Reading mutations in a nanobody against a translation elongation factor-like protein

The starting design is a nanobody (VHH) modelled against a translation elongation factor-like protein from the Terrabacteria group. All structures and binding effects here are computed, so they are informed estimates rather than measurements.

Target: MTEFQVQGIKVGNVEEFRWRFMDALIRLDMSLRVGDKVQIVGPDTDFRQTIRQIRVYHEKVKRGKPGQRVWVPVEEHVRPGDAVVVISRPEEGPRQRLGSA

Starting design: QVQLAESGGGLVQAGGSLRLSCAASGRTSDIKFMGWFRQAPGKERDFVAGISIRKGRKYYADSVKGRFTITRDNYKNTLYLQMDSLKPEDTAVYYCKGIIYDEDGDDFEDVWGQGTLVTVSS

A model of the two together, with the target as the first chain:
């Protein structure tokens, strides 16, 4: 029996996996960004990774947009239909407030 | 650069066993995935078995589950494929493959060995 612990926002589903490149084609319903920590889940799939690269066609982008299909390197095998869930996202923006002294 | 060298192929009767080895050399710390593929005459190279380096998870094509076992010796950078209960349809050239993820501008580099022939006679 497989238990799924999913906390976050589902952003898409895997459509294809390529053994040659160890990457997944993901159809996005919501934005996916470089730096997102995701959980990829399905009947035989359950693991977490940080998104280090997103490609639209052959171009690296920092953000995959709703409606796009994106190639994403994955650390484990994934299957068509597996859900991609963002479980944490770094704050966008370069300026970190340094308040403690 | 990474080089891969396969060994262990040969002729075996159906029901027999063989053990394939793939020694990796060069910049092996960049490898994120290693696997075995096979190509029968007139066919595409098909996935057989693989192992992810970070988690060590093992993956098998449905046609070999329960008969083949993939292992990796992390210290020797050598990938193994134990093939048991061999069938004539397992006859193929078996290739070792490594996948190197390059974060500087190239998506990936793949490296193939030269192949080792496995012939399973009926």
């Amino acid at each position: 029996m497989t238990e799924f612990q999913v906390q976050g926002i589902k952003v898409g589903n895997v459509e294809e996996f390529r053994w040659r490149f160890m990457d997944a084609l993901i159809r996005l319903d919501m934005s996916l960004r470089v730096g997102d920590k995701v959980q990829i889940v399905g009947p035989d799939t359950d693991f977490r990774q940080t998104i280090r690269q997103i490609r639209v066609y052959h171009e690296k982008v920092k953000r995959g947009k709703p409606g796009q299909r994106v190639w994403v390197p994955v650390e484990e095998h994934v299957r068509p239909g597996d859900a991609v869930v963002v479980i944490s996202r770094p704050e966008e923006g370069p300026r970190q407030r340094l308040g403690s002294a | 650069q990474v080089q891969l060298a396969e060994s262990g192929g040969g002729l075996v009767q159906a029901g027999g066993s063989l053990r394939l080895s793939c020694a990796a050399s060069g910049r092996t710390s960049d490898i994120k995935f290693m696997g075995w593929f096979r190509q029968a005459p007139g066919k595409e190279r098909d996935f057989v078995a693989g192992i992810s380096i970070r988690k060590g998870r093992k993956y098998y094509a449905d046609s070999v589950k329960g008969r083949f076992t993939i292992t990796r010796d992390n210290y020797k950078n050598t990938l193994y494929l134990q093939m048991d209960s061999l069938k004539p349809e397992d006859t193929a050239v078996y290739y070792c493959k490594g996948i190197i993820y390059d974060e500087d501008g190239d998506d990936f580099e793949d490296v193939w060995g030269q192949g080792t022939l496995v012939t399973v006679s009926s």

Residues are numbered sequentially along each chain, not by an antibody scheme. The binder's F33 (CDR1), F37 and F47 (framework) and Y59 (CDR2) gather around target W19, while its F33 and I99 (CDR3) rest on target M22. In CDR2, S52 and Y59 hydrogen-bond to target E76, K55 lies against that glutamate, R54 forms a salt bridge with target E75, and Y59 also engages target H77. In CDR3, K97 hydrogen-bonds to the backbone of target R20, and Y101 lies on target P73.

Each mutant is made from and compared with the parent sequence, the best design so far. All mutations are in the binder and are carried forward only where stated.

Would D106E likely compromise the binder's hold on the target?

Prediction: Unlikely; the hold probably stays the same. D106 in CDR3 has no stable contact with the target. The longer glutamate only grazes target R52 and Q53, apparently too lightly to matter.

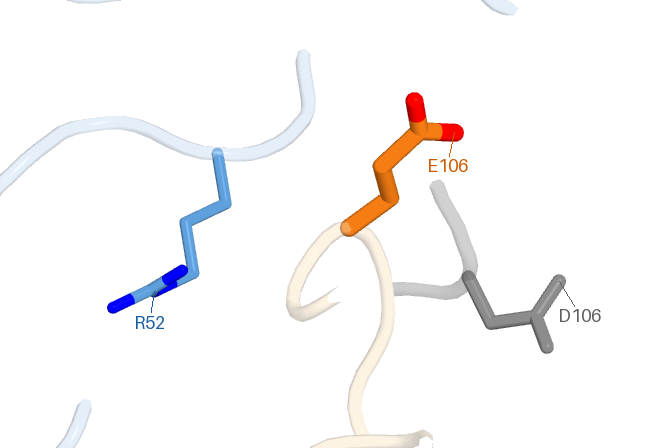
D106E near target R52, with the old binder overlaid on the new pose; in close-ups the old side chain is gray, the new one orange and target residues blue. Here and below, any dashes link polar atoms that lie close in one sampled model; the text follows the consensus of the predictions, so the two can differ.

Is Y59H+D104G+G105W a neutral change as far as binding goes?

Prediction: No, it is detrimental, and the mutant cannot be placed reliably on the target. In the parent, Y59 lies against target W19 and H77 and hydrogen-bonds to target E76 and the H77 backbone, whereas CDR3's D104 and G105 make no lasting contact. Losing the tyrosine is a plausible cause, but the CDR3 mutations could also reshape their loop.

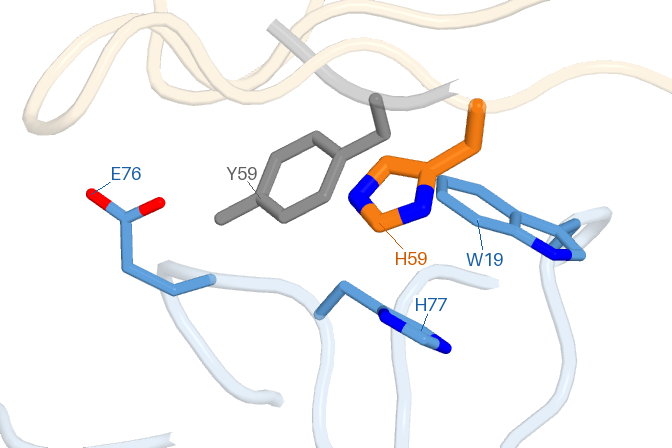
Y59H with target W19, E76 and H77.

Can F108W be ordered without worrying about losing binding?

Prediction: Yes, binding should improve greatly. F108 in CDR3 only brushes target F21, while the tryptophan settles against target Q53 and P73. Its broader ring probably covers more surface, and proline is a good partner for an aromatic face. This mutant becomes the parent sequence.

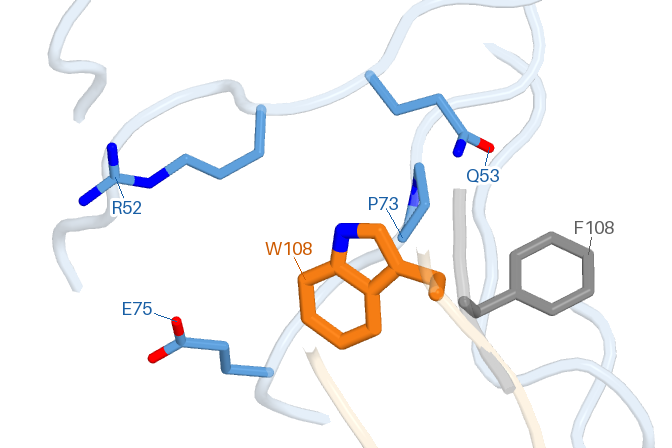
F108W with target R52, Q53, P73 and E75, the old binder overlaid on the new pose.

Does the F33Y mutant lose affinity for the target?

Prediction: Yes, much of the expected affinity is lost, and no dependable pose emerges. F33 in CDR1 nestles against target W19 and M22. Tyrosine adds only a hydroxyl, which suggests that this greasy spot lacks either room or a hydrogen-bond partner for it.

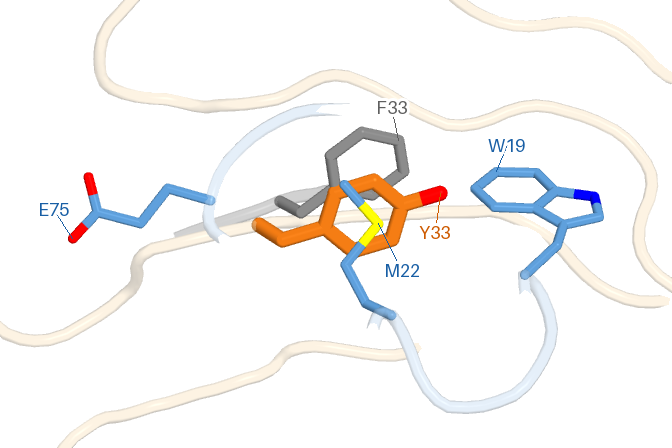
F33Y with target W19, M22 and E75.

Is D107N predicted to strengthen or weaken binding?

Prediction: Neither; binding stays about the same. D107 in CDR3 hydrogen-bonds to target Q53 and forms a salt bridge with target K60. Asparagine retains just a hydrogen bond to that lysine, so the negative charge seems dispensable.

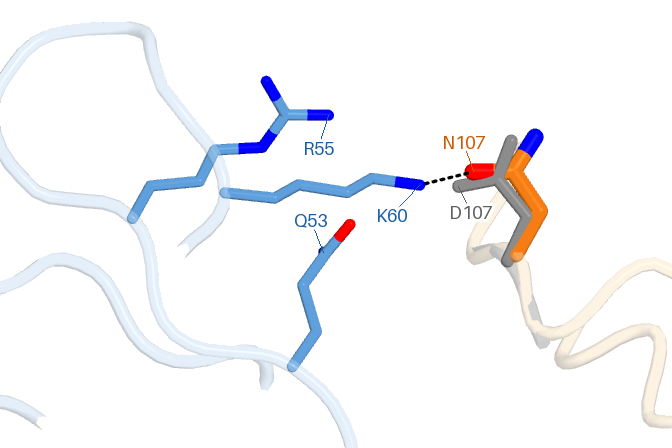
D107N with target Q53, R55 and K60.

Could you say whether D110N is a favourable change for binding?

Prediction: Yes, favourable. D110 in CDR3 skims target R20, and the neutral asparagine skims both R20 and F21. The binder's framework R45 also comes near target R20, an unpromising meeting of like charges. These contacts do not explain the gain. D110N joins F108W in the parent sequence.

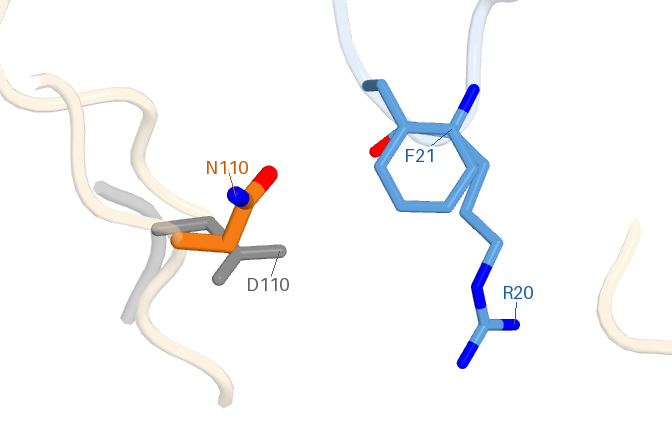
D110N with target R20 and F21.

Would R57P likely compromise the binder's hold?

Prediction: Yes, probably severely, and the modelled pose becomes uncertain. R57 in CDR2 hydrogen-bonds to the backbone of target D44. Proline cannot donate such a bond, and it also restricts the binder's own backbone, which may distort the loop facing target E75 and E76.

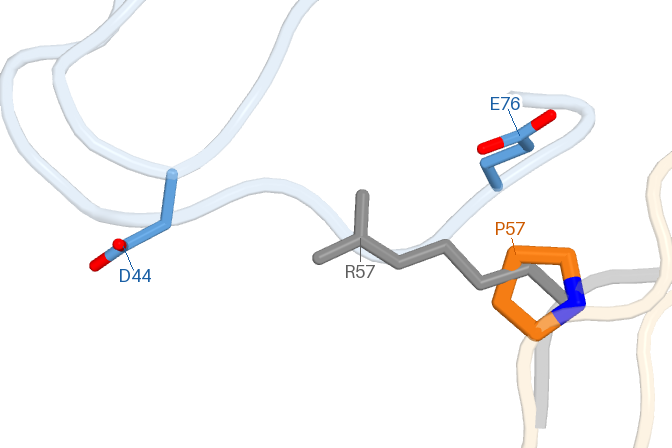
R57P with target D44 and E76.

Is S52R+Y101F+N110W neutral for binding?

Prediction: No, it is strongly detrimental. In CDR2, arginine replaces the serine's hydrogen bond to target E76 with salt bridges to target E75 and E76, but the binder's R54 loses its own bridge to E75. In CDR3, F101 gives up the tyrosine's contact with target R52, while W110 leans on target F21. New salt bridges do not guarantee a gain, though no single mutation can be blamed.

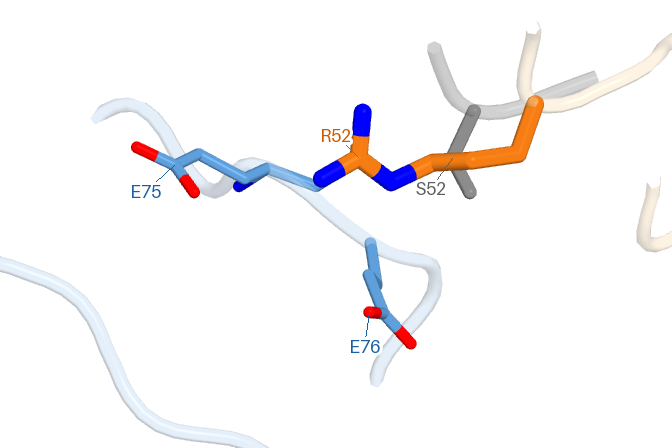
S52R with target E75 and E76.

Can K32R+I99F+D107E be ordered without fear of losing binding?

Prediction: Yes, binding should improve greatly. In CDR1, K32 hardly reaches target E75, whereas arginine lies against it and forms a salt bridge. In CDR3, F99 keeps the isoleucine's contact with target M22 and extends to P73, and E107 keeps the bridge to target K60 but lets go of Q53.

Nearby, the binder's W108 now meets target E75, and its K97 and N110 gain hydrogen bonds to the backbone of target W19 and F21, respectively. Better filling of the hydrophobic surface may contribute, but the credit belongs to the set. All three mutations enter the parent sequence.

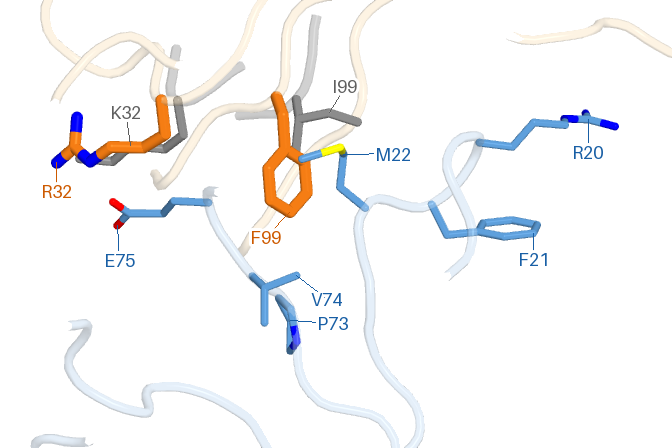
I99F and K32R with target R20, F21, M22, P73, V74 and E75.

Does the R57N mutant lose affinity?

Prediction: No, expected affinity is preserved. This CDR2 residue trades its hydrogen bond to the backbone of target D44 for one to target E76. Arginine is apparently not required, so the earlier trouble with proline more likely reflects its rigid backbone or its inability to donate a hydrogen bond.

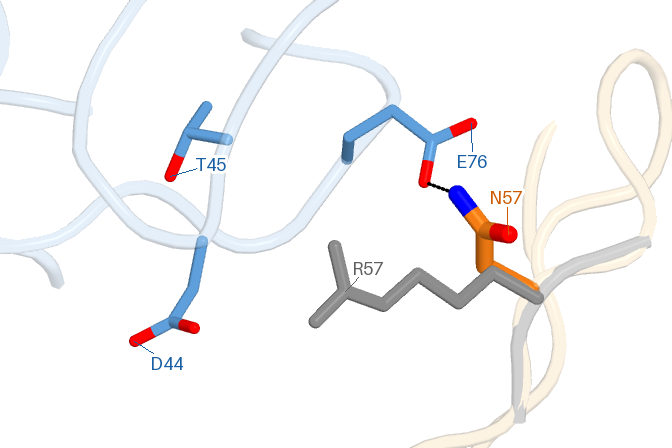
R57N with target D44, T45 and E76.

Is Y59E+K97D+Y101F predicted to strengthen or weaken binding?

Prediction: It weakens it. E59 in CDR2 still touches target W19 and H77 and gains a salt bridge to target R79, but the tyrosine's hydrogen bond to target E76 disappears. In CDR3, D97 loses the lysine's bonds to the backbone of target W19 and R20, as expected if a donor gives way to a carboxylate facing carbonyl oxygens. F101 stays on target R52 and adds E75. The binder's F99 also leaves target P73, and its N110 leaves target F21, so several losses may contribute.

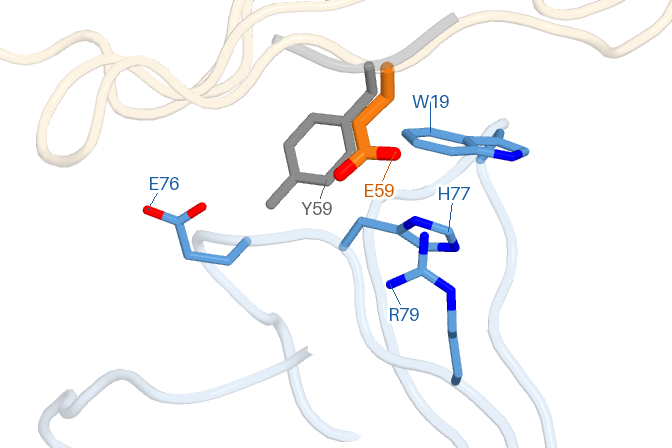
Y59E with target W19, E76, H77 and R79.

Is R32Y a favourable change for binding?

Prediction: It is neutral, neither favourable nor harmful. Tyrosine at this CDR1 position lies against target E75 as arginine does, but without the salt bridge. Covering the glutamate may matter more here than pairing with its charge.

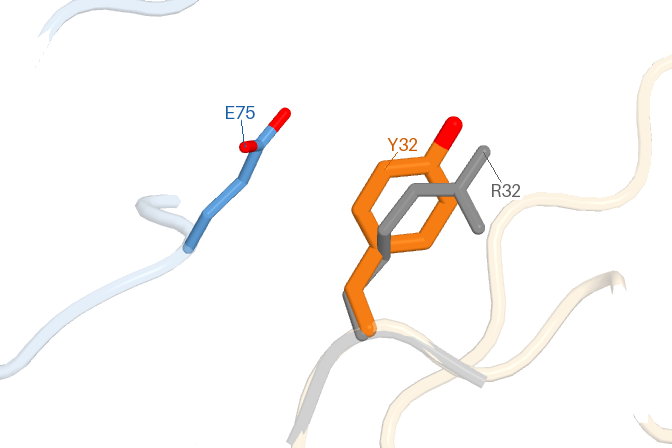
R32Y with target E75.

Would E107D likely compromise the binder's hold?

Prediction: Unlikely; the hold probably stays the same. Returning to aspartate in CDR3 keeps the salt bridge to target K60 and restores the hydrogen bond to target Q53. This suggests that the earlier triple mutant owes its gain to K32R, I99F or both.

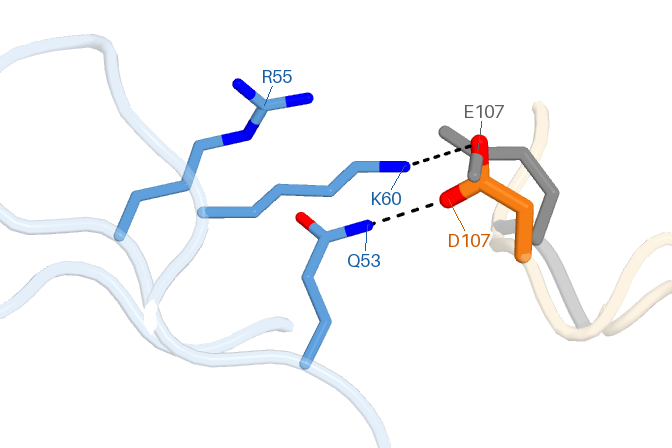
E107D with target Q53, R55 and K60.

Is S52N+R54G+Y59G neutral for binding?

Prediction: No, it is detrimental. All three mutations lie in CDR2. N52 swaps the serine's hydrogen bond to target E76 for bonds to target H77, G54 loses the salt bridge to target E75, and G59 has only faint contact with target W19 and H77. The binder's R57 finds new partners in target E76 and H77, apparently without making up the difference. The glycines may also loosen the loop.

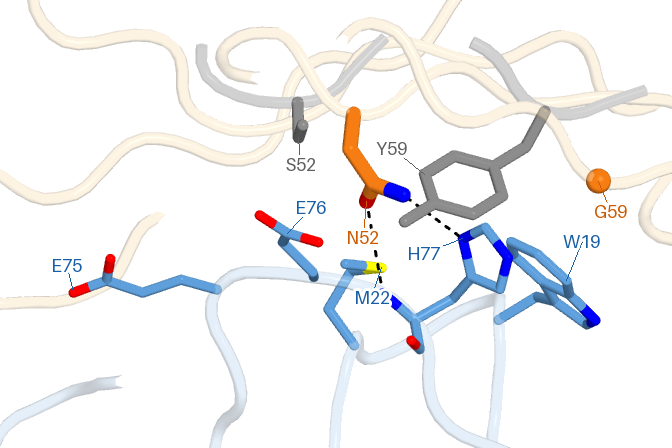
S52N and Y59G with target W19, M22, E75, E76 and H77.

Can S52D be ordered without worrying about losing binding?

Prediction: No, binding likely drops sharply. Where this CDR2 serine hydrogen-bonds to target E76, aspartate puts one negative charge beside another. The binder's Y59 loses its bond to E76 as well, and its R32 leaves target E75. Repulsion probably unsettles this acidic patch, despite new salt bridges from binder K55 to target E76 and from binder D106 to target R52.

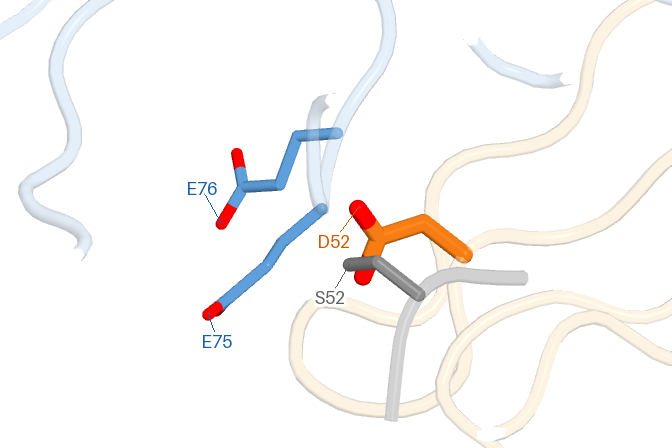
S52D with target E75 and E76.

Does the F33H+Y59E+N110Q mutant lose affinity?

Prediction: Yes, expected affinity falls, and the binder shifts on the target. H33 in CDR1 keeps target M22 but leaves W19 for target E75 and E76. E59 in CDR2 still touches target W19 and pairs with R79, but drops the tyrosine's contacts with E76 and H77. Q110 in CDR3 loses the asparagine's bond to the backbone of target F21. The binder's R32 and R54 both lose their bridges to target E75. Thinning the aromatic cover of W19 may drive the shift, though the mutations cannot be separated.

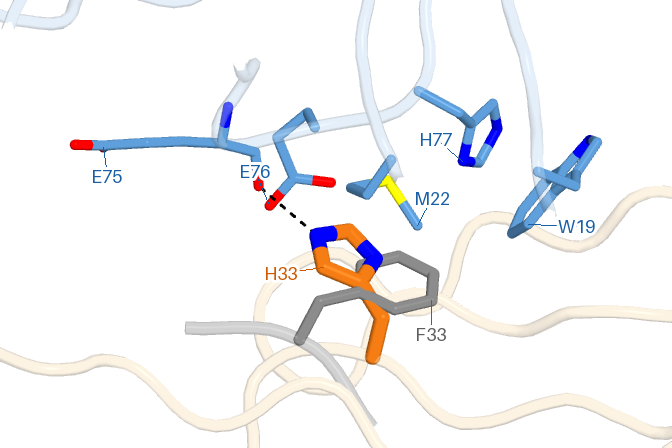
F33H with target W19, M22, E75, E76 and H77.

Is F33I+K55M+W108M predicted to strengthen or weaken binding?

Prediction: It weakens it greatly. I33 in CDR1 holds target M22 and touches E75 but no longer reaches W19. M55 in CDR2 stays on target E76 without the lysine's hydrogen bond to the backbone of target D46. M108 in CDR3 keeps target P73 but loses E75. Hydrophobic character alone seems a poor substitute for broad rings, although the lysine is lost at the same time.

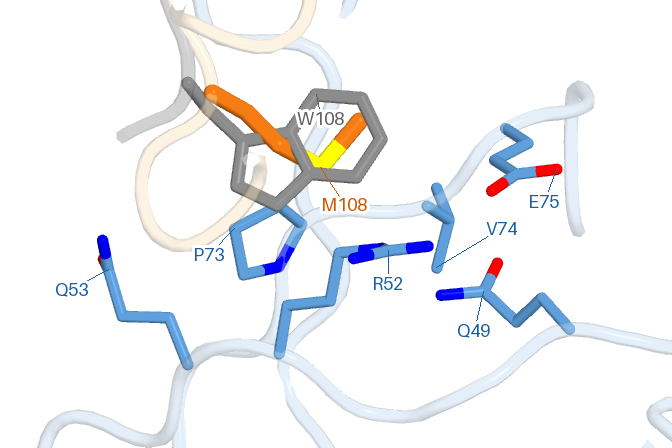
W108M with target Q49, R52, Q53, P73, V74 and E75.

The best design overall is K32R+I99F+D107E+F108W+D110N. It has a confidently modelled interface and is predicted to bind far better than the start.

Final design: QVQLAESGGGLVQAGGSLRLSCAASGRTSDIRFMGWFRQAPGKERDFVAGISIRKGRKYYADSVKGRFTITRDNYKNTLYLQMDSLKPEDTAVYYCKGFIYDEDGDEWENVWGQGTLVTVSS

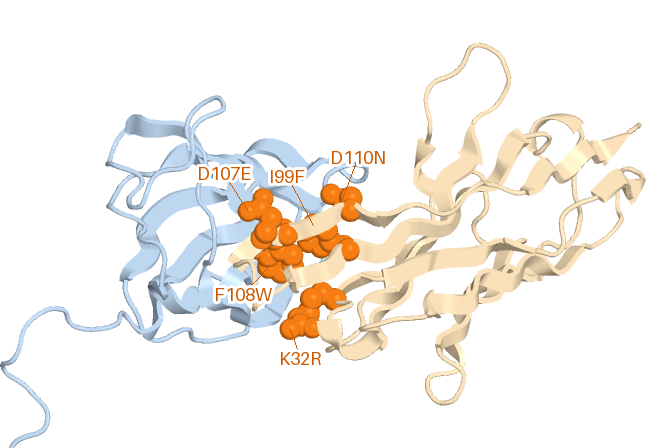
The whole final complex, with the target pale blue, the binder pale orange and side chains that differ from the start as orange spheres.

Against this target, the predictions favour aromatic cover of its W19, M22 and P73. The binder's F33, F37, F47 and Y59 surround W19, its F99 spans M22 and P73, and its W108 lies on P73. Tryptophan at 108 has direct support, as does phenylalanine over tyrosine at 33. Every mutant replacing Y59 fares worse, though always alongside other mutations.

At the target's acidic E75 and E76, the predictions favour a small neutral donor at binder position 52, with R54 supplying a salt bridge and arginine or tyrosine at 32. Along the target's W19 to F21 backbone, the best design uses the donors K97 and N110, and asparagine outperforms aspartate at 110. Binder positions 57, 106 and 107 tolerate the polar substitutions tried singly. The clearest things to avoid are aspartate at 52, proline at 57, an added hydroxyl at 33, and trading established ring contacts for the promise of a new salt bridge.